Designing a minibinder against ribonuclease VapC

The target is ribonuclease VapC from Alphaproteobacteria.

Target sequence: MTLFVDASAIVAMIAREPEAWHFSRRMDWETDRLTSAVALWEAVRAVVRVRGVDLAEARTLVADFVRDAQLRVVPIASEEADLALDAHQRFERGMHPAALNMGDCFSYACTRRHDAIILFKGQDFAQTDLKDAMLE

Starting binder sequence: DRKEKALRLIRAGDEGFKDRVRELLRREYPGYSDETIEEMVDGLSENPNPSDDVAVRLFLRFIYRHFIEPAERAAR

The two are predicted to dock like this:
């Protein structure tokens, strides 16, 4: 299957959170592993906060992860924008339990565009129609 | 390269080295069970093809940064 790796999972693995090893083992089941520029941008910013490092170091940690995990960075074009807007309408904050933010909407769009399952931490996608990689 | 150096160190290492790795993991991953730590250490020792496993590649980078890189930096 195709696996989309969300920023929340990337951060969990870089920050050595309790889920990190199990996420990395789950990634070994799939050979087609994707992420997006938006997810990487979010991951770098989150690593700065979580690890207390500067931006240059956080960028290096994320780049090393992308290389080690052999993630393919998929493009975001008008098709992804349309899917992200559809997700925004369906799951907007205060109107739906999922309450996706903008970055989540683009992870949703890329996951749907590539007919993927999603690897994530937390509740962001649990109330959506995406397939949770940890349950598949 | 750096991952190959880490792999050679682990395969050449005795149980004393593996105990040092376990101790480091307990410190750096404080939420992990002893069972998970053993899986990480044993998986590295017996994995015949680490280039295909994400979990192994991430862990080899961790080993390099903690056991090899400091010694190489001190030698410069």

All structures and binding effects described here are inferred by computation, not observed in experiments.

What does F59L/F62Y do to the starting binder? In helix 4, F59 makes no consistent target contact, while F62 rests against target R16. The candidate is a far better predicted binder and becomes the reference, the design on which later candidates are built and judged. L59 meets target W21, which binder T36 no longer touches, and Y62 stays against R16. Leucine may fit beside the tryptophan more easily, though either replacement could account for the gain.

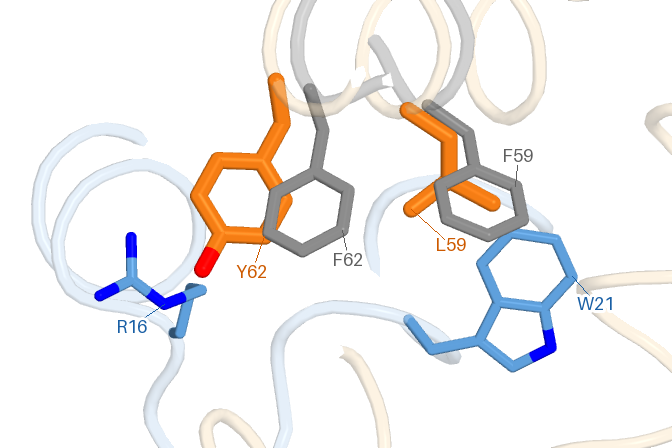
F59L/F62Y with target R16 and W21, showing old side chains in gray, new ones in orange and target residues in blue. Here and below, any dashes link polar atoms that lie close in one sampled model; the discussion ignores those that don't recur across predictions.

How does A55T/Y62N fare? In helix 4, A55 nestles against target W21, S24 and R25 and hydrogen-bonds through its backbone to target D28, while Y62 touches target R16. The pair is predicted to destabilize the complex greatly. T55 hydrogen-bonds to S24 and D28, and N62 to R16, but alanine's packing is gone. The added polar bonds may be a poor trade for a close fit.

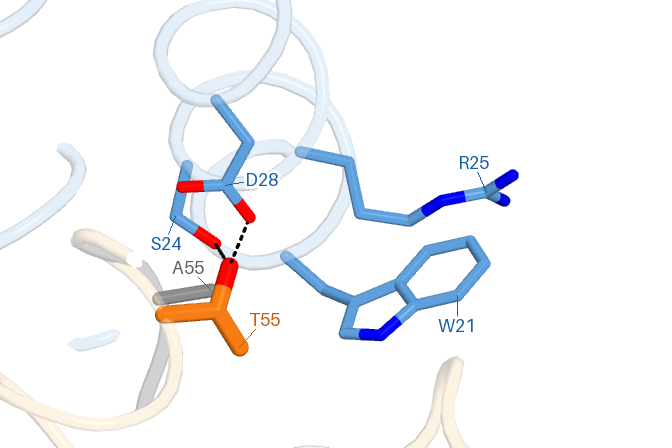
A55T beside target W21, S24, R25 and D28.

What about A55Y alone, where alanine meets target W21, S24, R25 and D28? It is expected to reduce affinity. Tyrosine keeps the packing partners but loses the backbone bond to D28, and binder E39 loses its polar links to W21 and R25. The ring probably needs more room than this site offers.

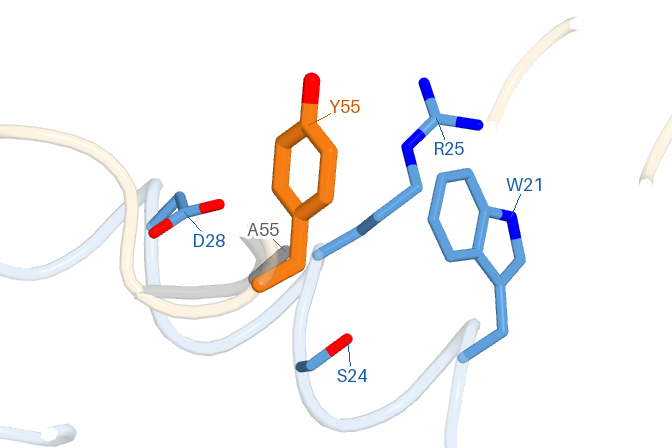
A55Y with target W21, S24, R25 and D28.

What follows from E28Y/Y29T? Binder E28, in helix 2, forms a salt bridge with target R16, and Y29, in the next loop, lies against the same arginine. This is a much poorer predicted binder. T29 still touches R16, but Y28 only grazes it, and binder E39 again loses its polar links. Contacts gained elsewhere apparently cannot make up for the lost charge pairing.

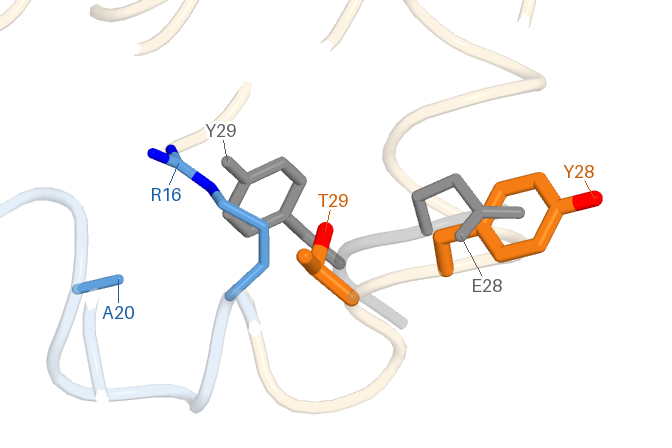
E28Y/Y29T near target R16 and A20.

How does the complex respond to E39Y/R61H? E39, in helix 3, touches and hydrogen-bonds to target W21 and pairs with target R25. R61, in helix 4, forms salt bridges with target D64 and D68. Affinity is expected to fall sharply. No reliable bound arrangement emerges, so new contacts cannot be described, but removing salt bridges at separate sites is a plausible cause.

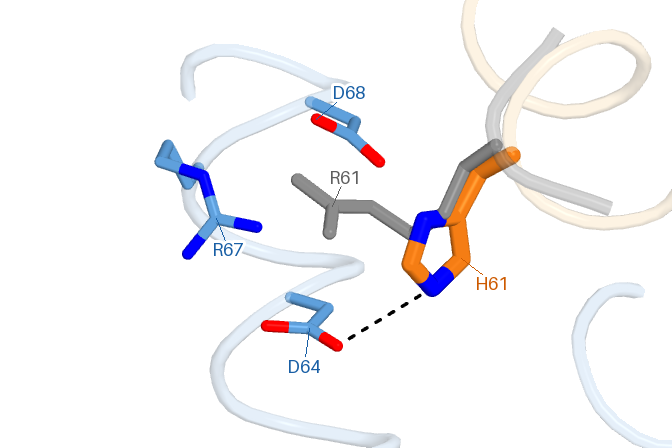
R61H with target D64, R67 and D68.

What happens with Y32T/M40I? The binder's loop residue Y32 lies against target P18 and W21 and hydrogen-bonds to their backbone, and M40, in helix 3, also touches W21. The replacements are predicted to destabilize the complex severely. The binder cannot be placed with confidence, perhaps because the surface that cradles W21 has changed shape.

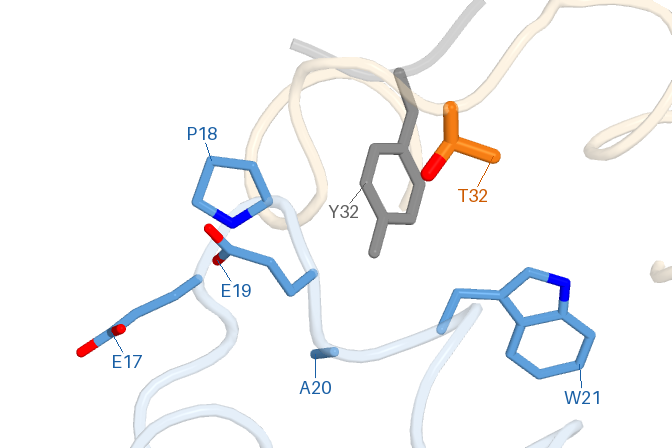
Y32T beside the target stretch from E17 to W21.

Does R2P matter, at a helix 1 position with no lasting target contact? It is expected to enhance affinity, and it joins the reference. P2 makes no steady contact either, while binder K3 gains packing against target D68 and binder L58 loses it. Proline often suits the start of a helix, but the contacts do not clearly explain the result.

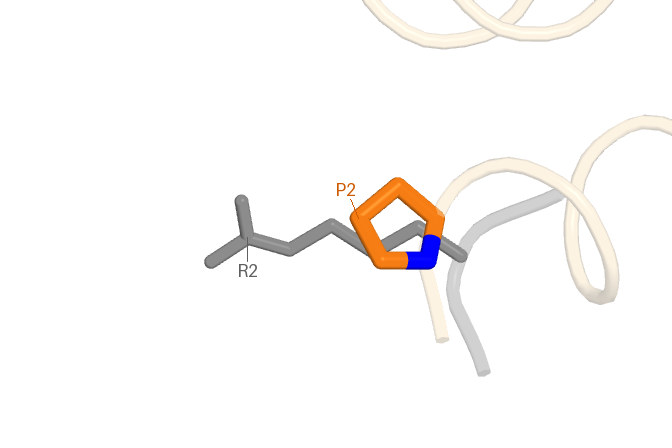
R2P, with no target residue near enough to be drawn.

What does M40I do by itself, where methionine leans on target W21? It gives a far poorer predicted binder. Isoleucine still touches W21, but binder E39 loses its hold on that residue and binder Y32 stops packing against target P18. A stiff, branched side chain may displace neighbors that flexible methionine accommodates.

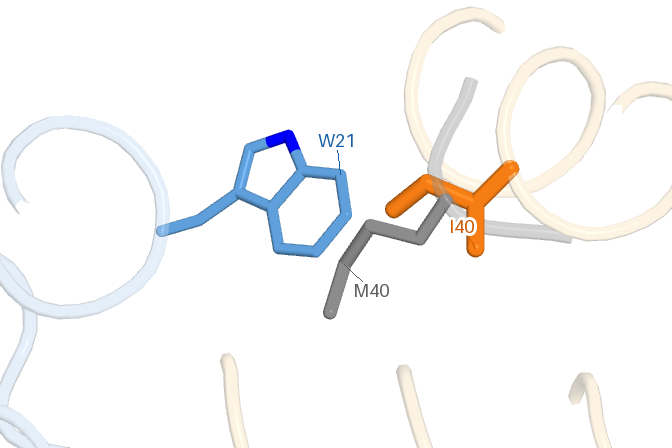
M40I next to target W21.

How does E39Y/Y62W compare? Binder E39 engages target W21 and R25, and in this reference Y62 both touches and hydrogen-bonds to target R16. The pair is expected to reduce affinity greatly. Y39 keeps only the packing with W21, W62 hardly reaches R16, and binder L59 comes away from W21. Larger rings seem unable to supply the lost polar bonds, though each replacement's share is unknown.

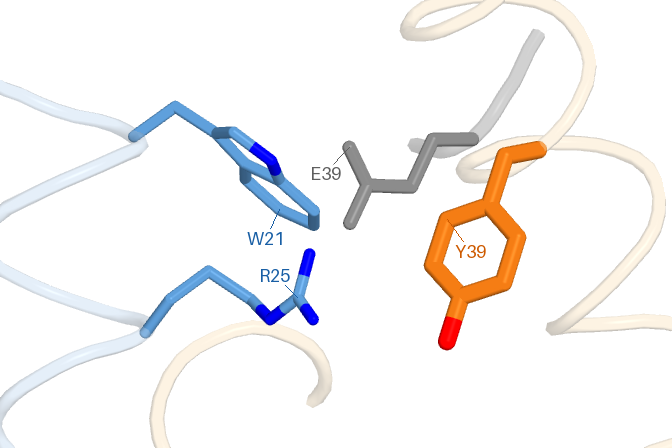
E39Y with target W21 and R25.

What is the effect of S51L/D53S, in the loop before helix 4? S51 has no regular target partner, and D53 sits near the similarly charged target D28. The candidate is predicted to stabilize the complex, and both replacements carry forward. S53 hydrogen-bonds to D28, while L51 makes no steady contact. Exchanging repulsion for a hydrogen bond is the likely reason, but a contribution from L51 cannot be excluded.

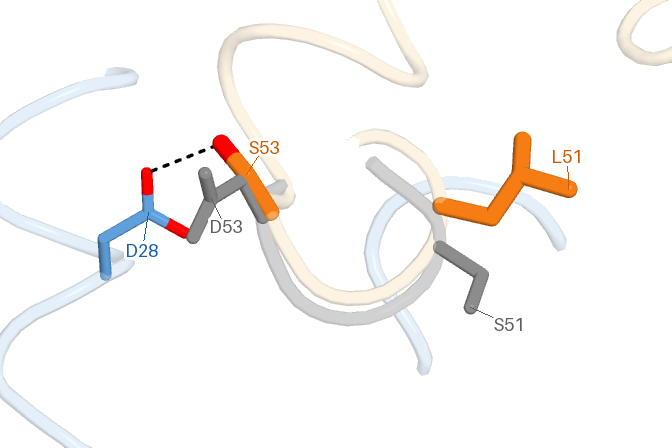
S51L/D53S shown with target D28.

What comes of L59R, where the helix 4 leucine rests on target W21? The result is a poorer predicted binder. Arginine also lies against W21, but the hydrogen bond from binder E39 to that residue disappears. A long, charged side chain may disturb a cluster that compact leucine fits.

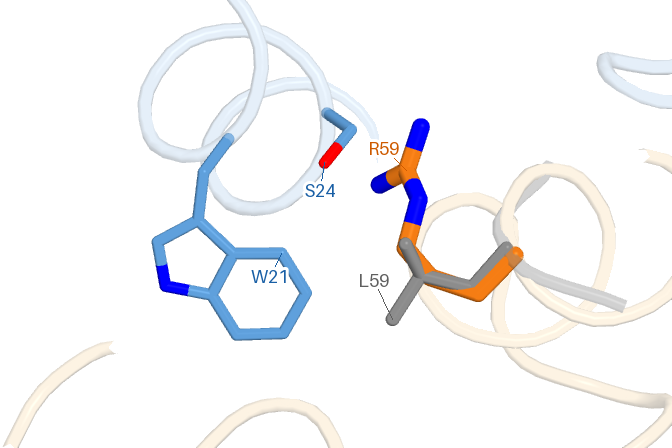
L59R near target W21 and S24.

Where does S53R/Y62Q stand? Binder S53 hydrogen-bonds to target D28, and Y62 lies along target R16. Predicted binding is essentially unchanged, so the reference stays. R53 forms a salt bridge with D28, and Q62 touches and hydrogen-bonds to R16. Both may be adequate substitutes, or a gain at one site may offset a loss at the other.

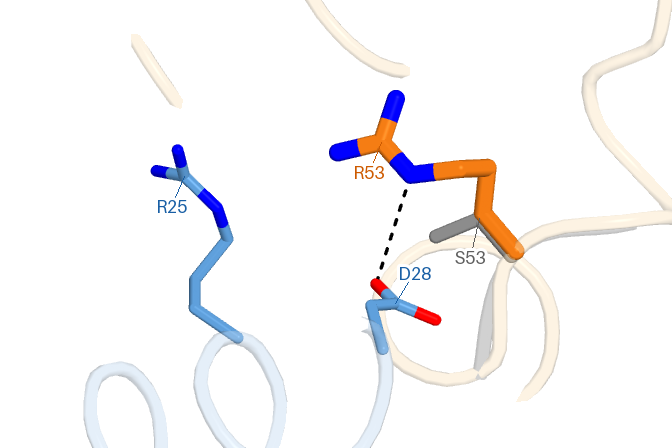
S53R with target R25 and D28.

How does V54G/A55K affect the start of helix 4? V54 sits against target M27, R33 and A69, and A55 against target W21, S24 and R25. The change is predicted to destabilize the complex. Both positions keep their backbone bonds to target D28, and K55 adds a salt bridge to it, but glycine loses all of valine's packing. That loss, or glycine's flexibility, probably outweighs the new charge pair.

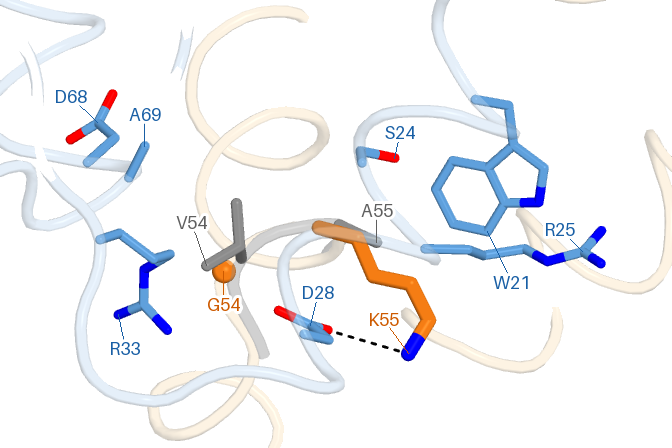
V54G/A55K among target W21, S24, R25, D28, R33, D68 and A69.

And V54Y, at the same site beside target M27, R33 and A69? This candidate is a much poorer predicted binder. Tyrosine leaves R33 and extends to target S24, F65 and D68, while binder K3 loses its salt bridge to D68 and binder E39 its hydrogen bond to target W21. The bulk may shift the binder, so wider contact need not mean a better fit.

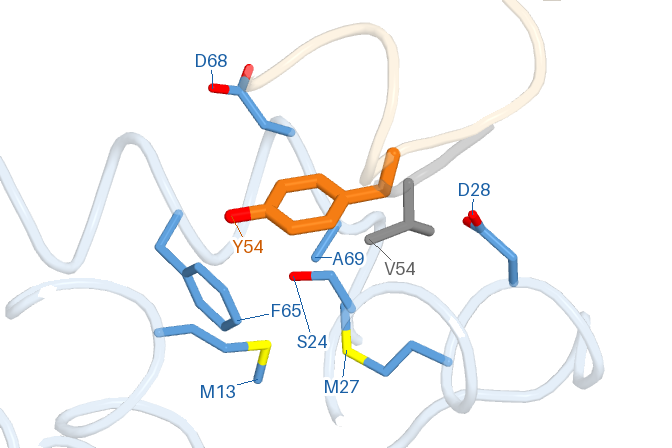
V54Y among target M13, S24, M27, D28, F65, D68 and A69.

What does V54E/R73Q bring? V54 occupies that same niche by target M27, R33 and A69, whereas R73, late in helix 4, has no persistent target contact. A large drop in affinity is expected. E54 forms a salt bridge with R33 but loses M27, and Q73 finds no steady partner. Placing a charge in a partly nonpolar site probably costs more than the bridge returns, although R73Q may also contribute.

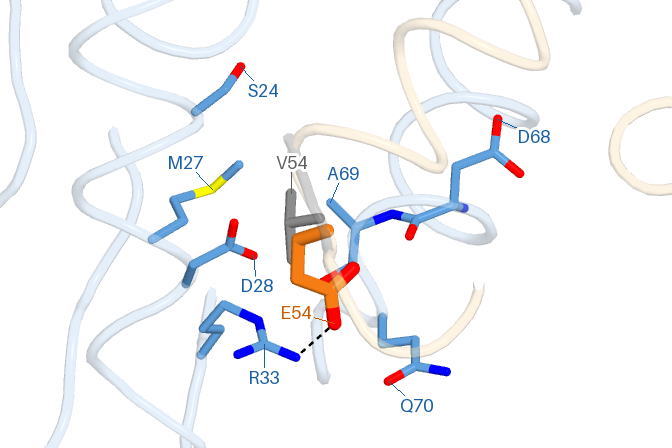
V54E with target residues including M27, D28, R33, A69 and Q70.

How does E28Y/R73Y turn out? Binder E28 touches and pairs with target R16, while R73 has no steady partner. The candidate is expected to reduce affinity. Y28 lies against R16 without a salt bridge, and Y73 gains no lasting contact. Both candidates containing E28Y suggest that the negative charge matters, though neither tests it alone.

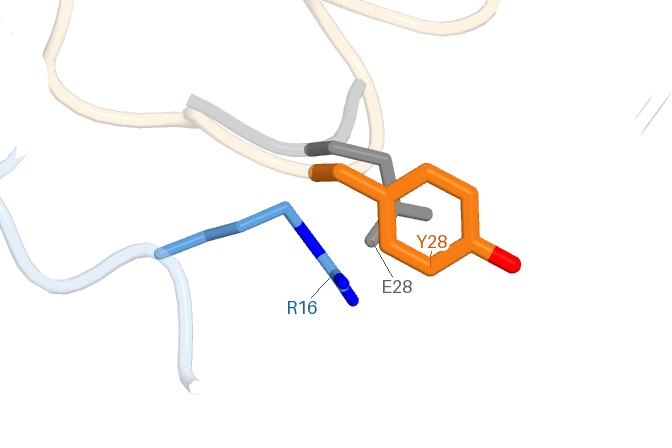
E28Y beside target R16.

The best design of the series carries R2P/S51L/D53S/F59L/F62Y. It is a far better predicted binder than the start, and its interface is modelled with confidence.

Final binder sequence: DPKEKALRLIRAGDEGFKDRVRELLRREYPGYSDETIEEMVDGLSENPNPLDSVAVRLLLRYIYRHFIEPAERAAR

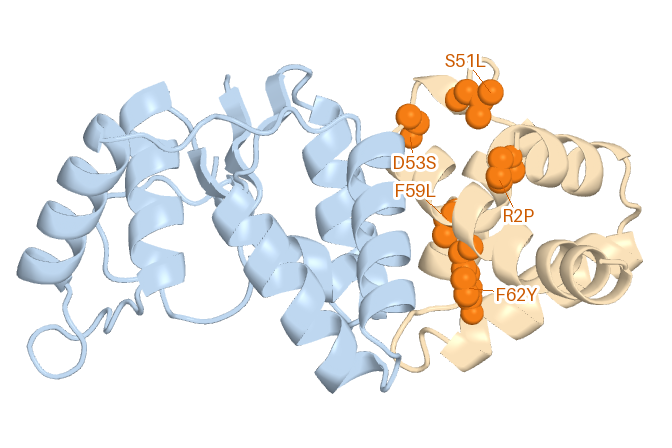
The whole final complex, with the target pale blue, the binder pale orange and side chains that differ from the start as orange spheres.

The predictions favor a close fit around target W21, supplied by an aromatic Y32, a flexible M40, a small A55 and an aliphatic L59 on the binder. Nearby, binder position 54 does best with compact, nonpolar valine against target M27, R33 and A69, while the backbone at 54 and 55 bonds to target D28.

Around this core, they favor complementary charges: binder E28 and E39 facing target R16 and R25, and binder K3, R61 and R65 facing the acidic patch of target D64 and D68. Binder position 53 appears to suit a hydrogen-bond donor for target D28, and position 62 a side chain that stays against target R16, such as tyrosine or possibly glutamine. Proline is favored at binder position 2, for uncertain reasons.

The predictions argue against bulky rings at binder positions 54 and 55, isoleucine at 40 and arginine at 59. Less directly, paired replacements advise against glycine or glutamate at 54, an acid at 53, and giving up the existing salt bridges. An added contact seems worth having only when the surrounding fit survives.